# Side-chain requirements of a minibinder for a PilZ domain-containing protein

The site on this PilZ domain-containing protein from Planctomycetia mixes hydrophobic side chains, charges of both signs and exposed backbone. A binder has to cover the nonpolar surface while supplying partners for the polar groups it shields from water.

Target sequence: MLESDYLARFRQLTRSVSWGIELPSSWKNYFQEKGPSPSYPGDGRMHPRIRLRTHGVVFFDNPLPSVPRSSRPMGVYTKDFSRQGCGFLINEQLFPEEEIRLVLPSFWTRLTVVRARRITSHCYEIGATLNQRFDPEERAFQPCAVHGPSSLPSSAASTASV

Starting 88-residue minibinder: MIEIETDGKYALIKVNGLIFFISKKRNSVNLVGENGEPGDWDLDKSVKLDKEDVEKIIKGKASLKEIAELFKDKELREKLKKAIKEAE

Backbone model:
Amino acid sequence: MLESDYLARFRQLTRSVSWGIELPSSWKNYFQEKGPSPSYPGDGRMHPRIRLRTHGVVFFDNPLPSVPRSSRPMGVYTKDFSRQGCGFLINEQLFPEEEIRLVLPSFWTRLTVVRARRITSHCYEIGATLNQRFDPEERAFQPCAVHGPSSLPSSAASTASV
Amino acid sequence: MIEIETDGKYALIKVNGLIFFISKKRNSVNLVGENGEPGDWDLDKSVKLDKEDVEKIIKGKASLKEIAELFKDKELREKLKKAIKEAE
Repeated sequence: MLESDYLARFRQLTRSVSWGIELPSSWKNYFQEKGPSPSYPGDGRMHPRIRLRTHGVVFFDNPLPSVPRSSRPMGVYTKDFSRQGCGFLINEQLFPEEEIRLVLPSFWTRLTVVRARRITSHCYEIGATLNQRFDPEERAFQPCAVHGPSSLPSSAASTASV
Repeated sequence: MIEIETDGKYALIKVNGLIFFISKKRNSVNLVGENGEPGDWDLDKSVKLDKEDVEKIIKGKASLKEIAELFKDKELREKLKKAIKEAE
């Protein structure tokens, strides 16, 4: 898939998702902030994080059985990235060890949620570990209905389909 | 209200507005909510549990009172015990 085709598909996706993220009024220049992301004692990071402040889209491919999730993707505002993980803002609280797909303008990733902080009633700051990073490809936009081999957590009826 | 939700990988314990998350992968427990919903939490701040105890909880083989005695951290143990009493 060409990078320009991927970016066009990403922009189309951003028009179809819900956002609802309410930033604190003191964060007026959120998307203009550049450079190294601050770290603090005990944050456990091995690699420096660089501010990456852009729009992204999260798909809930593997929701936890006891945590209801919409099959529809949600908009996020990214915060920073490193080789090991990323931070982002979302209008919904996430749970520990949720596995999600984050789609960005020039790449996409699979993440595991490892920390959360409520900033406002409609803004949650999420920290996640980066499980895999992918170059632009069609799979980035696949709907949340994942069908696969019998090793996936799916209905018993799927045993005959692969 | 008292709920224990388990999966092969984790357990969620919801009692009287507290939410505890027990991870098989990490052999640990975190307090992840105190007002009936998840609040501020960080898996890097987890409290360790014995592997055998985690497996018993994840398999649904432990009652809430038994789970409370498995928490070696006094603060978390006392919070769970208090929440159990208040839910009775």

All structures and binding effects described here come from computational prediction, not from laboratory measurement. Each mutant is made from, and compared with, the template, meaning the best design up to that point. Swaps are always in the binder, and target residues are labelled as such.

## The sheet face and neighbouring loop

Y10F/P38R is predicted to disfavor complex formation. Without the hydroxyl, F10 loses the hydrogen bonds to target S66, while R38 brings a positive charge near target R69. Either change could explain the loss, which occurs despite a new salt bridge from binder E37 to target R118.

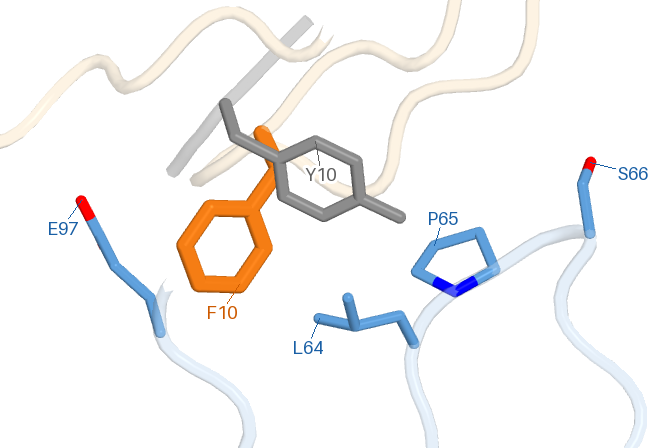
Y10F beside target L64, P65, S66 and E97, with the old side chain gray, the new one orange and target residues blue. Here and below, any dashes link polar atoms that lie close in one sampled model; the text goes by what most predictions agree on, which may be fewer bonds.

The computed annotation for F21K is affinity-reducing. F21 lies against target P96 and E97. Lysine still touches target P96, hydrogen-bonds to its backbone and forms a salt bridge with target E97. These gains may not repay the cost of giving up an aromatic ring and partly burying a charge.

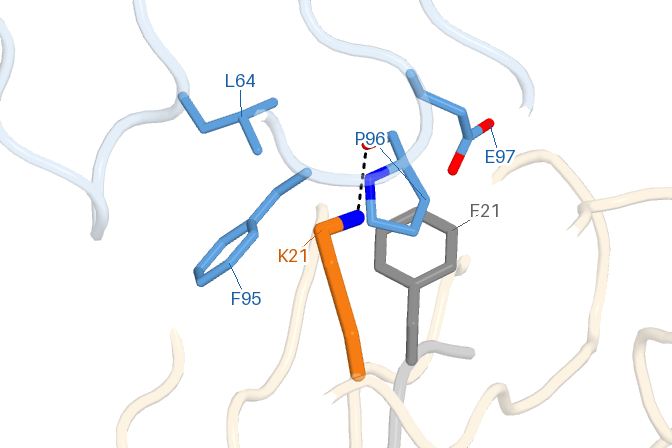
F21K with target L64, F95, P96 and E97.

If the binder undergoes L43A, its complex is expected to form less readily. Alanine keeps the backbone hydrogen bond and packing with target V114 but no longer reaches target P96, suggesting that leucine's nonpolar reach matters.

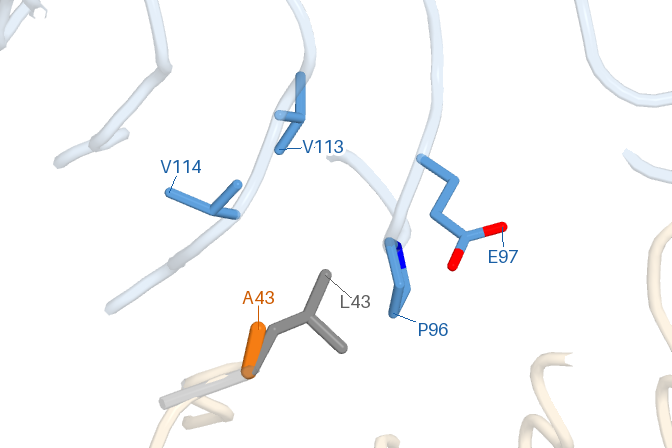
L43A with target P96, E97, V113 and V114.

For Y10R versus the template, the predicted binding advantage goes to the mutant. Position 10 stays against target L64 but trades its contacts with target P65 and S66 for hydrogen bonds to the backbone of target N62 and E97. Arginine's long, donor-rich side chain plausibly suits these carbonyls. Y10R enters the template.

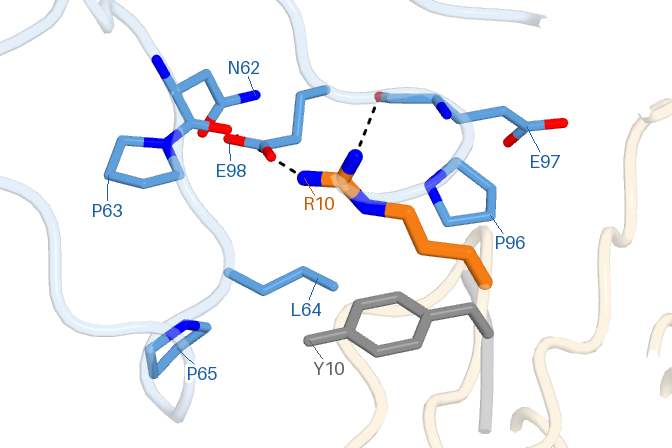
Y10R among target N62, P63, L64, P65, P96, E97 and E98.

## The binder's loops and adjoining strands

The D40A mutant is predicted to bind far more weakly than the template. Alanine still rests on target R117 but cannot hydrogen-bond to the backbone of target R118. Bonds from binder G39 to target Q93 and from binder W41 to target L94 also disappear, so aspartate probably helps position the whole loop.

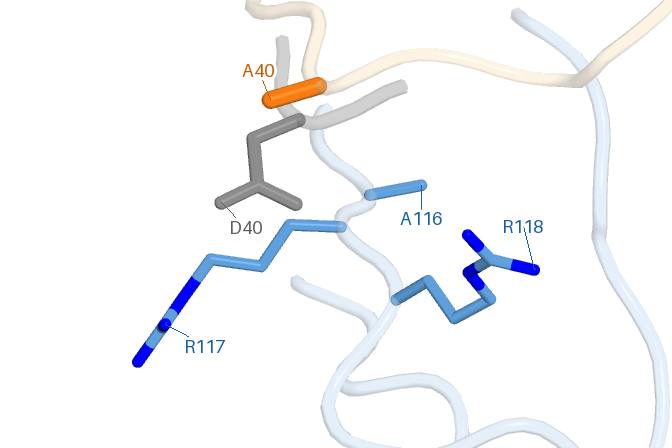
D40A with target A116, R117 and R118.

D7S/K14N is expected to make a much looser binder. D7 and K14 only graze target L64 and S66, respectively, and their replacements hold no stable contact. Binder R10 loses its bond to target E97, and binder P38 leaves target F95. The damage may be indirect and cannot be assigned to either swap.

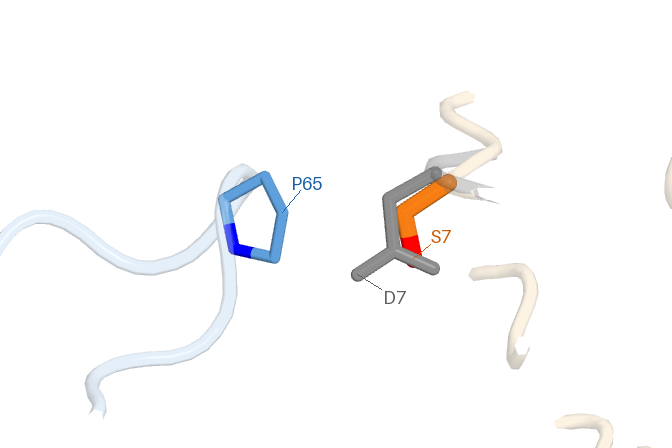
D7S near target P65, with the old binder superimposed on the new pose.

D40Q/W41M is predicted to strongly disfavor complex formation. In the template, W41 spreads across target L94 to P96 and V113 to A116, and hydrogen-bonds to the backbone of target L94 and A116. The mutant cannot be placed reliably on the target. Losing the broad indole ring is a plausible cause, but the aspartate is lost too.

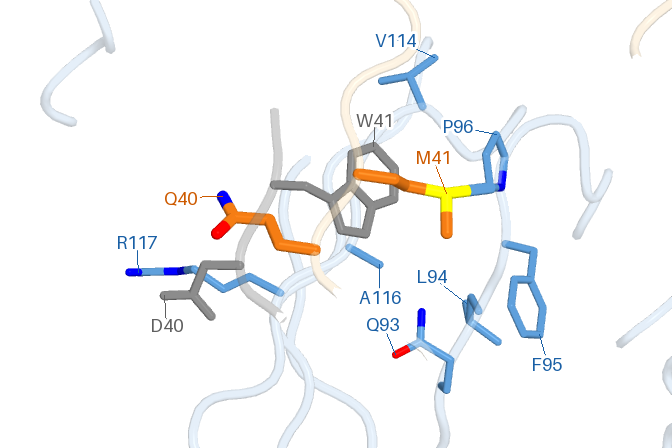
D40Q/W41M with target Q93, L94, F95, P96, V114, A116 and R117.

For K24S/R26L, the computed annotation is roughly affinity-neutral. Position 24 has no persistent target contact before or after. R26 only brushes target E97 and V114 in this template, and L26 still brushes target E97, so little changes. The swaps are not kept.

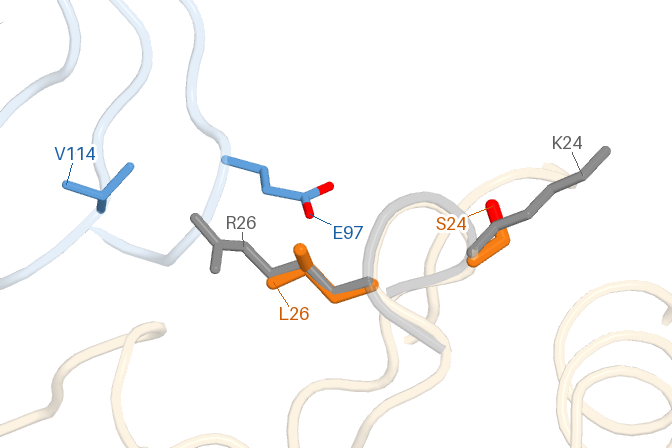
K24S/R26L with target E97 and V114.

With K9R/L43P, the complex is expected to form far less readily. No dependable binding pose emerges. K9 scarcely meets target N62, whereas L43 pairs its backbone with target V114. Proline lacks an amide hydrogen and restricts backbone shape, making it the likelier culprit, although it is not tested alone.

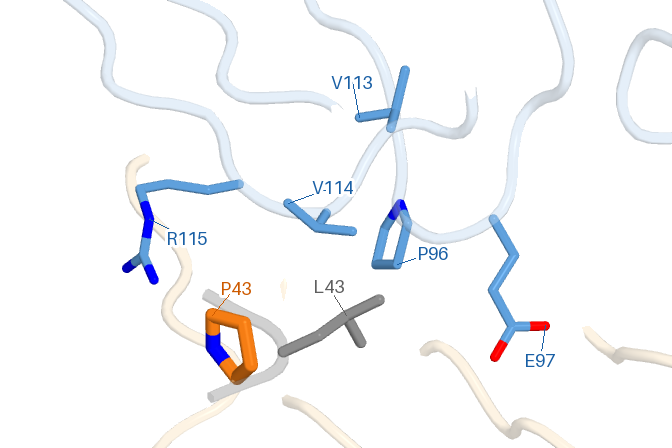
L43P with target P96, E97, V113, V114 and R115.

Between L43E and the template, modelled binding favors the template. Like alanine, glutamate retains the contacts with target V114 and loses target P96. The pose also shifts, taking binder L12 and P38 off target F95. A carboxylate appears poorly suited to this nonpolar patch.

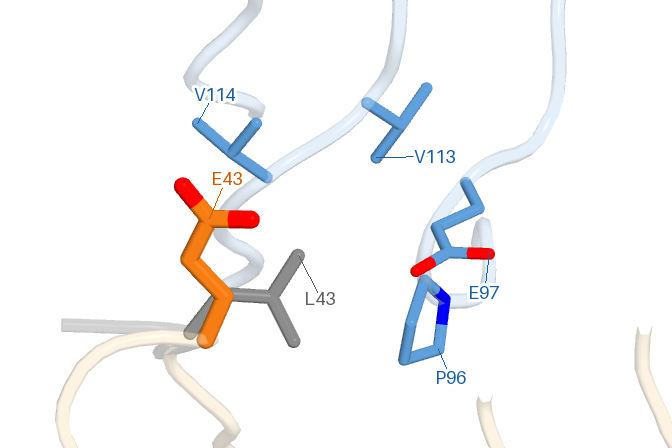
L43E with target P96, E97, V113 and V114.

## The first strand and the loop around W41

The E5S/T6S mutant is predicted to bind more tightly than the template. S5 keeps a hydrogen bond to target S66 while shedding glutamate's other contacts there. Position 6, previously unengaged, gains a backbone-to-backbone bond with target S158. The benefit could come from either swap, and both join Y10R in the template.

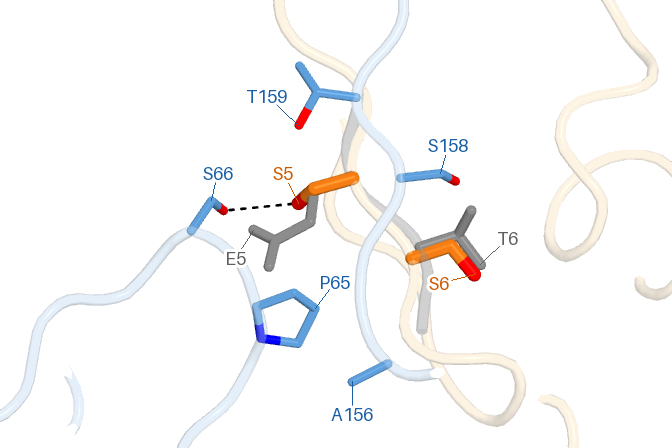
E5S/T6S with target P65, S66, A156, S158 and T159, the old binder superimposed on the new pose.

E37L/L43Y is expected to loosen binding greatly. Y43 keeps leucine's contacts and adds a hydrogen bond to target E97, while L37 skims target R118 where glutamate had no stable contact. However, binder L12 and P38 lose target F95. The bulkier ring may disturb the surrounding fit, though its effect is not isolated.

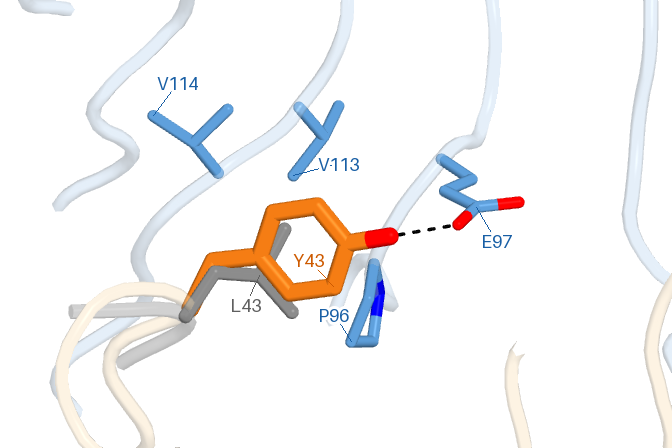
L43Y with target P96, E97, V113 and V114.

P38N/D42V strongly disfavors complex formation in the prediction. Position 38 leaves target Q93 and F95 to contact target R118 and hydrogen-bond to target Y124. V42 lies against target R115, as aspartate does. The pose shifts, and binder W41 loses its packing against target L94. Proline's rigidity may help shape this loop, but valine could also disturb it.

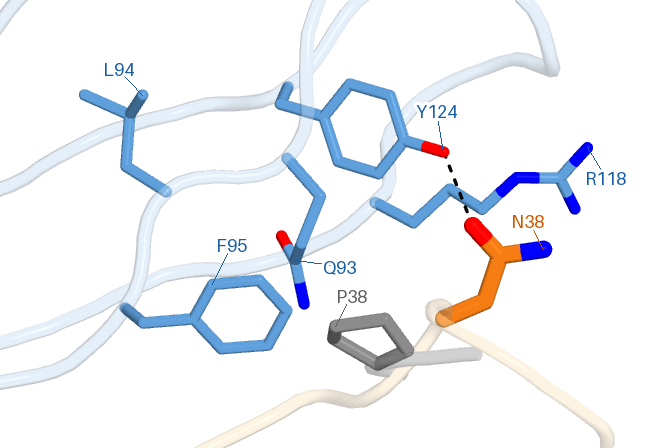
P38N with target Q93, L94, F95, R118 and Y124.

The computed annotation for E3Q/D40H is strongly affinity-reducing. Position 3 makes only marginal contacts in either form. H40 loses the bond to the target R118 backbone, and binder G39 and W41 lose the same bonds as with D40A. That resemblance points to the histidine without clearing E3Q.

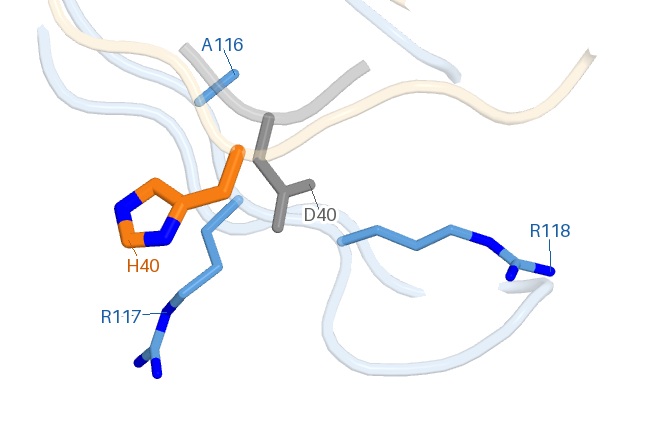
D40H with target A116, R117 and R118.

## The sheet opposite the target's loops

If the binder undergoes N30L/S63T, its complex is expected to form more readily. N30 has no stable target contact, whereas L30 lightly touches target P96. Position 63 remains unengaged, and binder S5 gains packing against target P65. Leucine may extend the nonpolar face, but these small changes do not clearly explain the gain. Both swaps are carried forward.

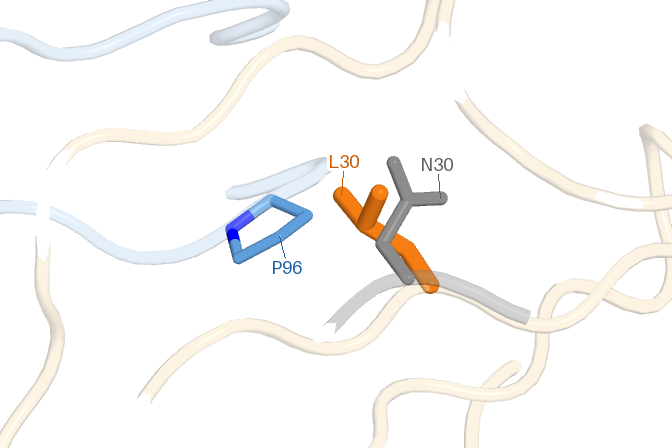
N30L beside target P96.

For R10E/D40Q versus the template, predicted binding favors the template by a wide margin. E10 still touches target L64 but loses arginine's hydrogen bonds to target N62, P63 and E97, consistent with a carboxylate's inability to donate to carbonyls. Q40 stays against target R117 but loses the bond to target R118. Either loss could matter.

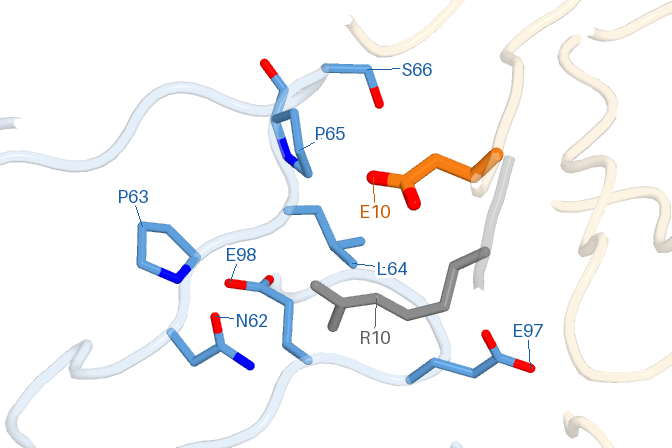
R10E among target N62, P63, L64, P65, S66, E97 and E98.

## The assembled interface

The best design carries E5S/T6S/Y10R/N30L/S63T. It is predicted to bind far better than the starting design, with a confidently modelled interface.

Final sequence: MIEISSDGKRALIKVNGLIFFISKKRNSVLLVGENGEPGDWDLDKSVKLDKEDVEKIIKGKATLKEIAELFKDKELREKLKKAIKEAE

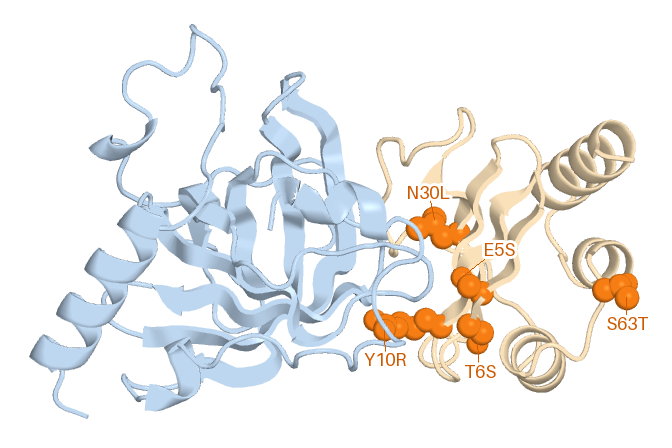
The final complex, with the target pale blue, the binder pale orange and side chains that differ from the start as orange spheres.

The predictions favor a binder loop that lays W41 across the target surface around F95, P96 and V114. Beside it, they favor aspartate at 40 to bond to the target R118 backbone, and a medium-sized hydrophobic residue, leucine, at 43 to reach target P96 while pairing with target V114. W41 and P38 appear worth keeping, although neither is changed alone.

On the binder's sheet, the predictions favor arginine at 10 as a donor to target backbone carbonyls, and phenylalanine over lysine at 21. Serines at 5 and 6 are supported only as a pair, as are L30 and T63. The predictions argue against replacing D40, shortening L43, or introducing a negative charge at 43 and probably at 10. A new salt bridge or hydrogen bond is not expected to help reliably when it comes at the expense of existing nonpolar packing.